User: What chemical problem does a nanobody face at this site on a cell wall biosynthesis glycosyltransferase from Pseudomonadota?

Reply: The site is largely helical, with leucines lying among polar and charged side chains. A binder has to cover greasy surface without stranding a charge or a hydrogen-bonding group. The structures here are computed rather than measured, and every change in binding reflects how a prediction rates that variant's interface.

User: Here are the sequences, numbered sequentially along each chain, with no antibody numbering scheme.

Target: MIDVIIPCYNAENTLLRSVQSALNQAELGKIWLIDDSSTDRTFELMLSLKKQFPKKICIEQMPKNGGVAKARNWGALQSEAEIIAFLDADDAYEPQALQVAQAVMDFCPDVSLVRLDLKPVGIAEKICHASSI

Starting nanobody: QVQLVETGGGLVQAGGSLRLSCATSGFISDDDVAGWYRQAPGKERELVASIPPGDQTLYADSVKGRFTISRDNAKNTISLEMNSLKPDDTAVYYCNIWNPRRPEEDNWGQGTQVTVSS

Co-folded model of the target and the binder:
Amino acid sequence: MIDVIIPCYNAENTLLRSVQSALNQAELGKIWLIDDSSTDRTFELMLSLKKQFPKKICIEQMPKNGGVAKARNWGALQSEAEIIAFLDADDAYEPQALQVAQAVMDFCPDVSLVRLDLKPVGIAEKICHASSI
Amino acid sequence: QVQLVETGGGLVQAGGSLRLSCATSGFISDDDVAGWYRQAPGKERELVASIPPGDQTLYADSVKGRFTISRDNAKNTISLEMNSLKPDDTAVYYCNIWNPRRPEEDNWGQGTQVTVSS
Repeated sequence: MIDVIIPCYNAENTLLRSVQSALNQAELGKIWLIDDSSTDRTFELMLSLKKQFPKKICIEQMPKNGGVAKARNWGALQSEAEIIAFLDADDAYEPQALQVAQAVMDFCPDVSLVRLDLKPVGIAEKICHASSI
Repeated sequence: QVQLVETGGGLVQAGGSLRLSCATSGFISDDDVAGWYRQAPGKERELVASIPPGDQTLYADSVKGRFTISRDNAKNTISLEMNSLKPDDTAVYYCNIWNPRRPEEDNWGQGTQVTVSS
């Protein structure tokens, strides 16, 4: 099972698509939505998503806007999963993204963290360069 | 106090269609999240479709492309159009209105039975 960390800042118009793409992954554990002190309706949307998927979605809120890297790190610290994947709140996974991430981890035993934040172009690259994304 | 009443359930053959309607007794805010959930015997209640504030809708993967949720705030109604029904869609269907600013005001209807036979 793979946990997905989604750092969120003012993503009211994109977050639903991002979350849906993660929910569609068979390998999904939990989704960690980390609000980076949004000023729009992002946090309200996160609360409604938790209500709709109470077993899959976890939410956290940063005390102030610290930037995407700090939100990612905080989400990673909250997860107890062996494998963590990241997804930007304005991006979406391709249908087999977490399956590919799992295969990279199995083939490359030194990899403990996979980032799948490719631009929405959706062109799949070879598995061996997925860790550089 | 908001009351919700579901109608439109019933028995239908596989491949058939039903339209569920949820009438509300109170004012629906543009900020409310409207949704349809279902519960089959021995299973937990699950989301079918929802309309958060804004332009986007959320569908369960099992119903995407077959079901359509809509809301009409002027008429205080929430609708679920169900097409290409399968036996696995058999459940009690509930409508829900919720707002994160008033989390304790969690409004549910009594449910309407949908039964899809092969």

With this nanobody as the baseline, what does changing its arginine 102 to asparagine do?

Reply: It is predicted to be deleterious, and the variant cannot be placed reliably on the target. The binder's Arg102, in CDR3, has no lasting contact to lose, so the contacts leave this unexplained. Arginine stays.

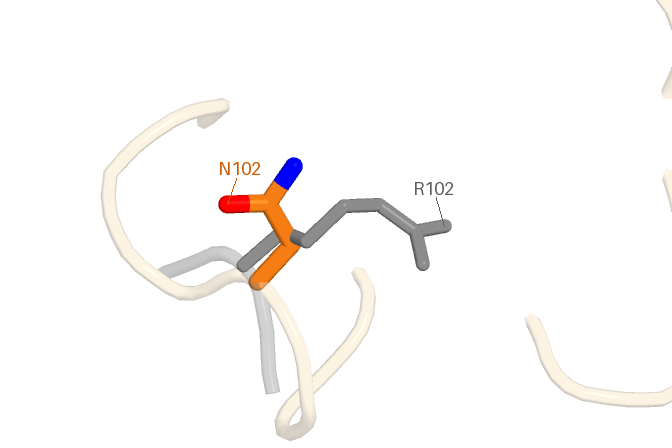
Arginine 102 to asparagine, with no target residue near enough to draw; close-ups show the old side chain in gray, the new in orange and target residues in blue. In every panel, a dashed line is a polar contact in that particular model; a bond that most other predictions lack is treated as absent in the text.

User: What about proline 53 to alanine, in CDR2?

Reply: Predicted binding is improved, and this variant becomes the baseline. Proline only grazes the target's Arg41, and alanine only grazes its Leu45, but the binder's Val33 now settles against target Ser48. Removing proline's backbone constraint may let the loops seat better.

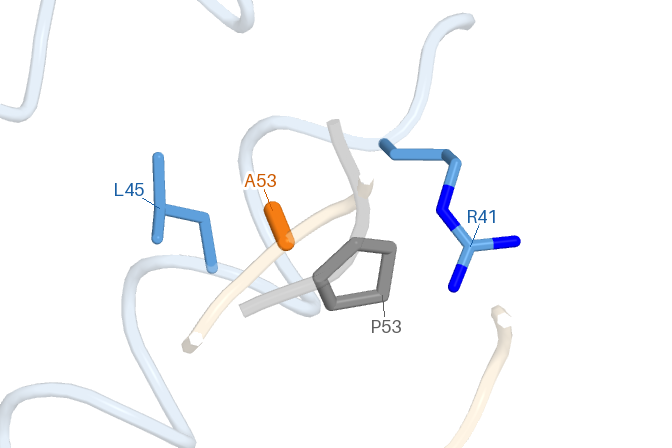
Proline 53 to alanine, with target Arg41 and Leu45.

User: And its neighbor, proline 52 to phenylalanine?

Reply: Predicted affinity rises, so phenylalanine is carried forward. Proline rests on the target's Leu16 and Leu45; the aromatic ring keeps both and also reaches Ser48 and Gln52. Covering more of this leucine-rich surface probably outweighs the loss of binder Val33's contact with target Ser48.

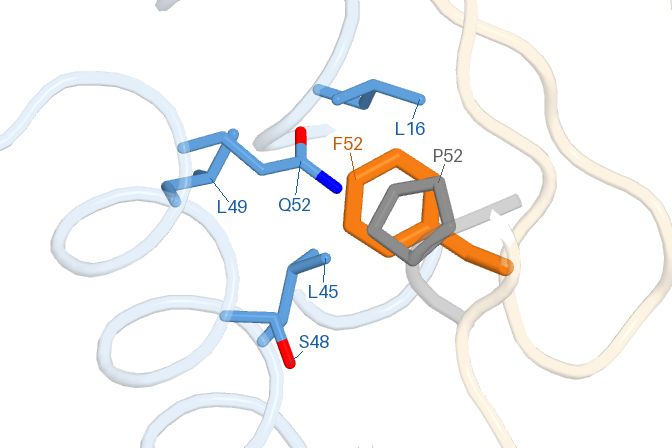
Proline 52 to phenylalanine, with target Leu16, Leu45, Ser48, Leu49 and Gln52.

User: Suppose CDR2 takes phenylalanine 52 to tyrosine, threonine 57 to histidine and leucine 58 to phenylalanine together.

Reply: That variant scores far below the baseline, with no trustworthy placement, and is dropped. In the baseline, binder Phe52 covers the target's leucines, Thr57 skims target Leu16, and Leu58 lies against target Leu16 and Phe53. A buried hydroxyl or added bulk could disrupt this patch, but no single substitution can be blamed.

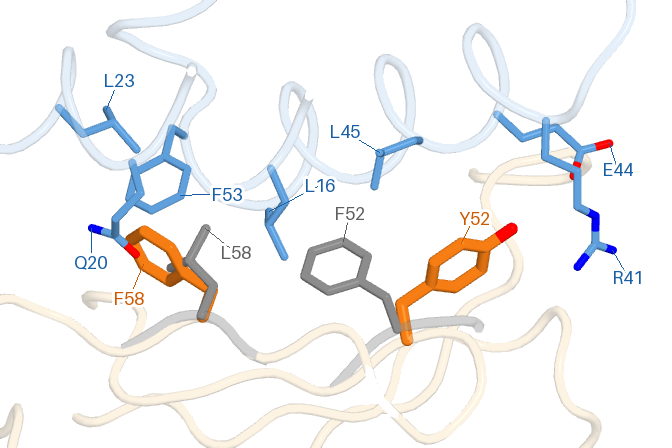
Phenylalanine 52 to tyrosine and leucine 58 to phenylalanine, overlaid on the baseline pose, with target residues including Leu16, Leu45 and Phe53.

User: How does aspartate 106 to asparagine fare, in CDR3?

Reply: Predicted binding is reduced, so aspartate remains. It forms a salt bridge with the target's Lys51, whereas asparagine hardly reaches that lysine. The two side chains are nearly the same size, which suggests that the negative charge is what matters.

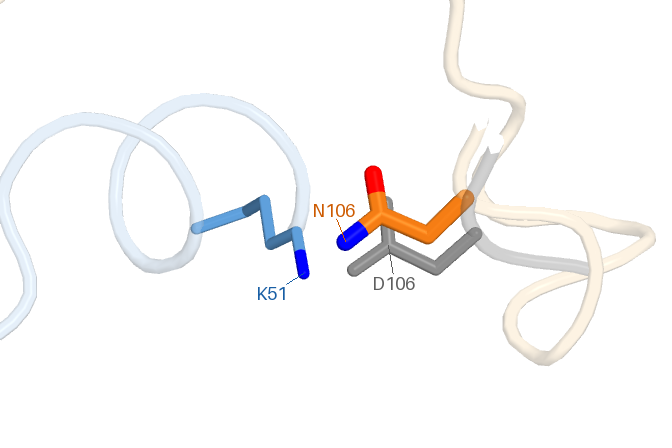
Aspartate 106 to asparagine, with target Lys51.

User: What does arginine 102 to asparagine do on the present baseline?

Reply: Here it is predicted to be neutral, and it is not adopted. Neither side chain holds a contact with the target. The earlier penalty may depend on the surrounding sequence or reflect uncertainty in the prediction.

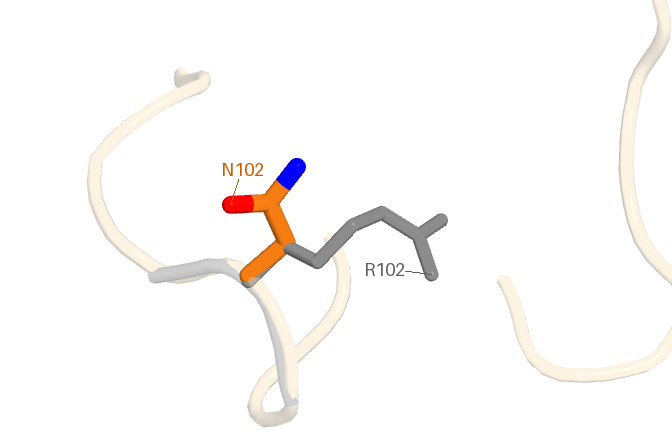
Arginine 102 to asparagine, with no target residue within drawing range.

User: What happens with glutamine 56 to valine, in CDR2?

Reply: Predicted binding is essentially unchanged, and glutamine stays. It hydrogen-bonds to the backbone of the target's Glu12, while valine leans on target Leu16 instead. A polar contact seems to be traded for a nonpolar one of similar worth.

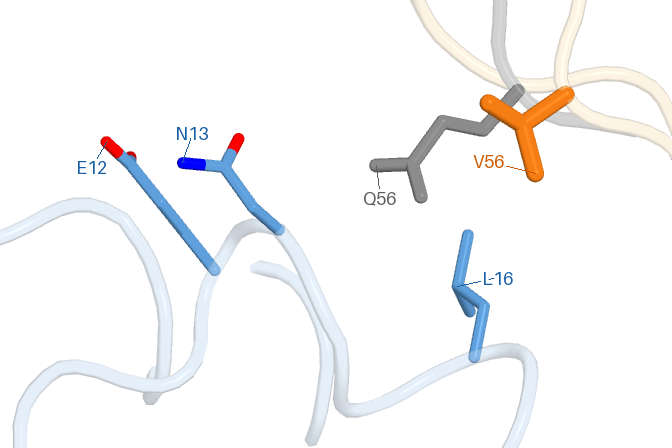
Glutamine 56 to valine, with target Glu12, Asn13 and Leu16.

User: How about combining valine 33 to isoleucine, serine 50 to threonine and leucine 58 to glutamine?

Reply: The combination comes out far behind in the prediction, with no dependable binding arrangement, so the baseline stands. There, binder Val33 lightly touches target Ser48 and Gln52, Ser50 hydrogen-bonds to that Gln52, and Leu58 meets target Leu16 and Phe53. Extra carbons might crowd the glutamine, or a polar amide might suit the greasy patch poorly; these effects cannot be separated.

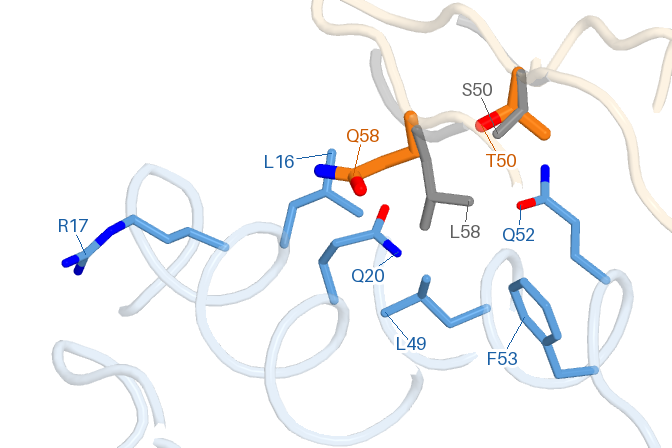
Leucine 58 to glutamine and serine 50 to threonine, superposed on the baseline pose, with target residues including Leu16, Gln52 and Phe53.

User: And alanine 34 to proline, alanine 53 to phenylalanine and glutamate 104 to aspartate?

Reply: This variant scores above the baseline and replaces it, with all three substitutions kept. Binder positions 34 and 104 make no persistent target contact before or after. At 53, alanine just brushes target Arg41, while phenylalanine spreads across Glu12, Arg41 and Leu45. Binder Val33 also regains target Ser48, and framework Asp61 meets target Asn24. The ring is a plausible contributor, though this variant does not isolate it.

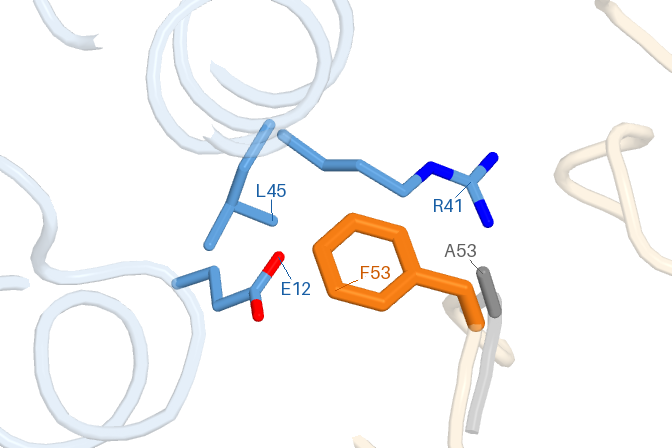
Alanine 53 to phenylalanine, with target Glu12, Arg41 and Leu45.

User: What does valine 33 to aspartate do, in CDR1?

Reply: Predicted affinity falls, and valine is retained. Aspartate replaces valine's nonpolar contact with target Ser48 with a hydrogen bond. Binder Phe52, Gln56 and Leu58 gain contacts, but framework Tyr37 and Leu47 lose theirs with target Gln52, and framework Glu44 fits less closely against target Lys55. The hydrogen bond may not repay the cost of stripping water from a carboxylate.

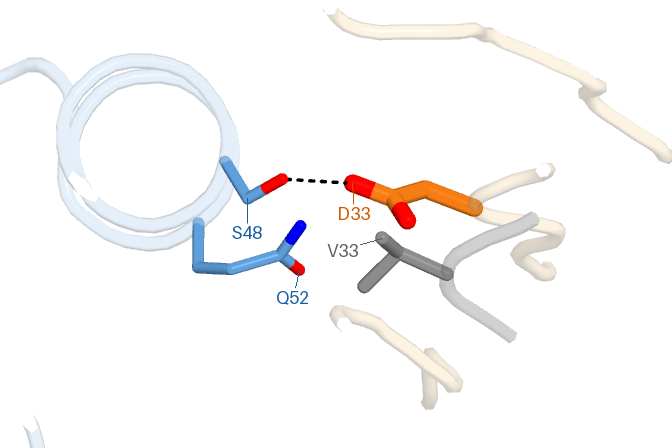
Valine 33 to aspartate, with target Ser48 and Gln52.

User: What about isoleucine 28 to threonine, asparagine 99 to serine and proline 100 to valine?

Reply: Together they are predicted to be neutral, so the baseline is kept. Binder positions 28 and 99 have no stable target contact either way, and valine at 100 rests on target Glu44 and Leu47 as proline does. Elsewhere, gains and losses appear to cancel: for example, the backbone of binder Asp30 hydrogen-bonds to target Arg41, but binder Asp31 approaches the like-charged target Glu44 and binder Val33 leaves target Ser48.

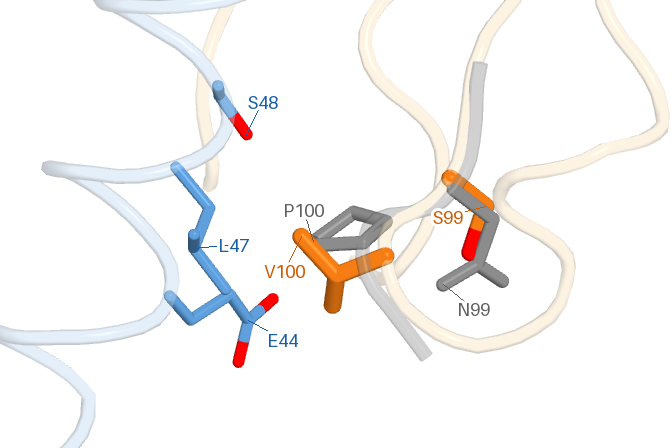
Proline 100 to valine and asparagine 99 to serine, with target Glu44, Leu47 and Ser48.

User: Take valine 33 to histidine, phenylalanine 52 to leucine and tyrosine 59 to valine. What follows?

Reply: The set is predicted to be deleterious and is left behind. Histidine keeps the contact with target Ser48 and adds a hydrogen bond to it. Valine 59 makes a backbone hydrogen bond to target Gln20, which tyrosine only skims. Leucine 52 holds target Leu16 and Leu45 but gives up Ser48 and Gln52. That reduced coverage could outweigh the new bonds, although any of the substitutions may be responsible.

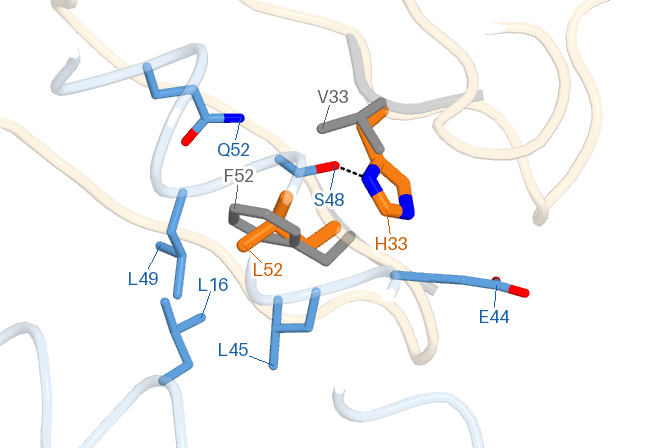
Phenylalanine 52 to leucine and valine 33 to histidine, with target residues including Leu16, Leu45, Ser48 and Gln52.

User: And the binder's phenylalanine 53 to methionine alone?

Reply: Methionine comes out behind in the prediction, so the ring stays. It keeps target Glu12 and Arg41 but loses Leu45. Binder Phe52 picks up target Leu49, while framework Tyr37 and Glu44 ease away from target Gln52 and Lys55. A broad, rigid ring probably spans this surface better than a flexible chain, supporting a role for phenylalanine in the earlier gain.

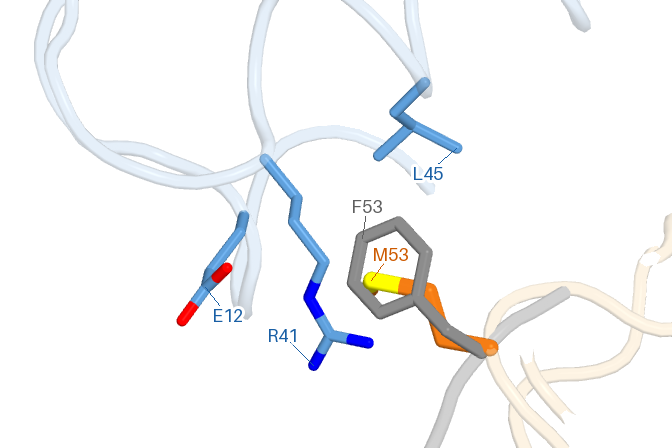
Phenylalanine 53 to methionine, with target Glu12, Arg41 and Leu45.

User: How does threonine 57 to proline compare, in CDR2?

Reply: It scores below the baseline and is not kept. Threonine grazes target Leu16, and proline grazes both Leu16 and Gln20. Binder Phe52 gains target Leu49, while binder Asp61 loses target Asn24. These small shifts explain little; proline may strain the backbone beside the binder's Leu58.

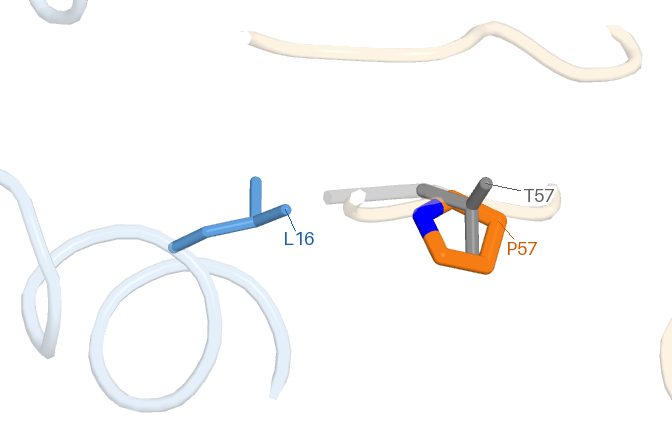
Threonine 57 to proline, with target Leu16.

User: What comes of serine 50 to lysine, also in CDR2?

Reply: Predicted affinity falls sharply, and serine remains. Its hydrogen bond to target Gln52 gives way to a glancing touch, and the whole nanobody shifts. Binder Val33 leaves target Ser48, and framework Glu44 loses its salt bridge with target Lys55. A long, charged side chain probably cannot fit where the small hydroxyl sits.

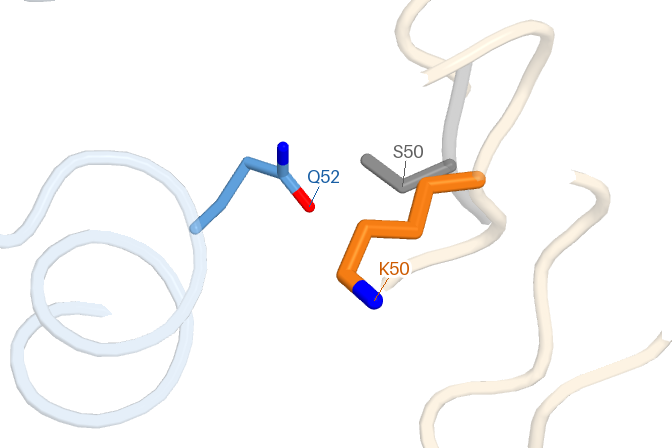
Serine 50 to lysine, with target Gln52.

User: And aspartate 106 to serine?

Reply: Predicted binding is reduced, leaving the baseline as it is. The salt bridge to target Lys51 disappears, and serine forms no lasting contact in its place. Binder Val33, Tyr37 and Glu44 also lose close contacts, and binder Asp31 nears the like-charged target Glu44. As with asparagine, a neutral polar group seems unable to replace the charge.

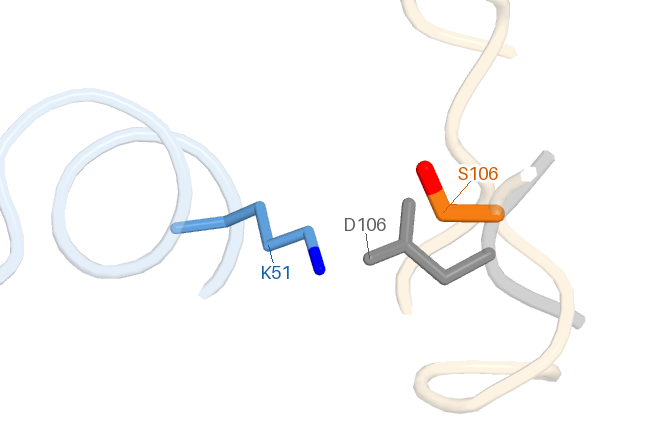
Aspartate 106 to serine, with target Lys51.

User: Which design is best overall?

Reply: The one that differs from the start by Pro34, Phe52, Phe53 and Asp104. Its predicted binding is greatly improved, and its interface is modelled with confidence.

Final nanobody: QVQLVETGGGLVQAGGSLRLSCATSGFISDDDVPGWYRQAPGKERELVASIFFGDQTLYADSVKGRFTISRDNAKNTISLEMNSLKPDDTAVYYCNIWNPRRPDEDNWGQGTQVTVSS

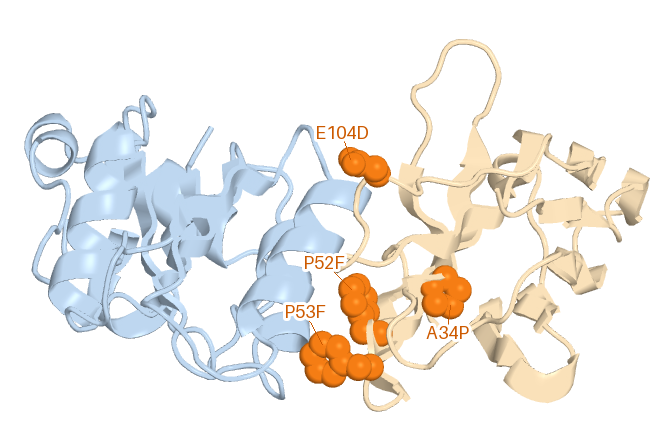
The final complex, with the target in pale blue, the binder in pale orange and side chains that differ from the start as orange spheres.

User: So what does this target want from a binder?

Reply: The predictions favor aromatic coverage in CDR2: phenylalanine at 52 over target Leu16, Leu45, Ser48 and Gln52, and phenylalanine at 53 across target Glu12, Arg41 and Leu45. They also favor a small hydrogen-bonding serine at 50 facing target Gln52, valine at 33 against target Ser48, and a negative charge at 106 for target Lys51.

Binder Leu58, Trp98 and framework Leu47 add nonpolar contact, while binder Asp31, Glu44 and Arg101 pair with target Arg41, Lys55 and Glu44, respectively. None of those binder residues is varied alone, so their importance is inferred from the modelled structure. Binder positions 56 and 100 appear to tolerate valine.

The predictions argue against lysine at 50, aspartate at 33, methionine at 53, proline at 57 and losing the charge at 106. They also warrant caution with combined substitutions around binder positions 50, 52 and 58, where the modelled fit is easily lost.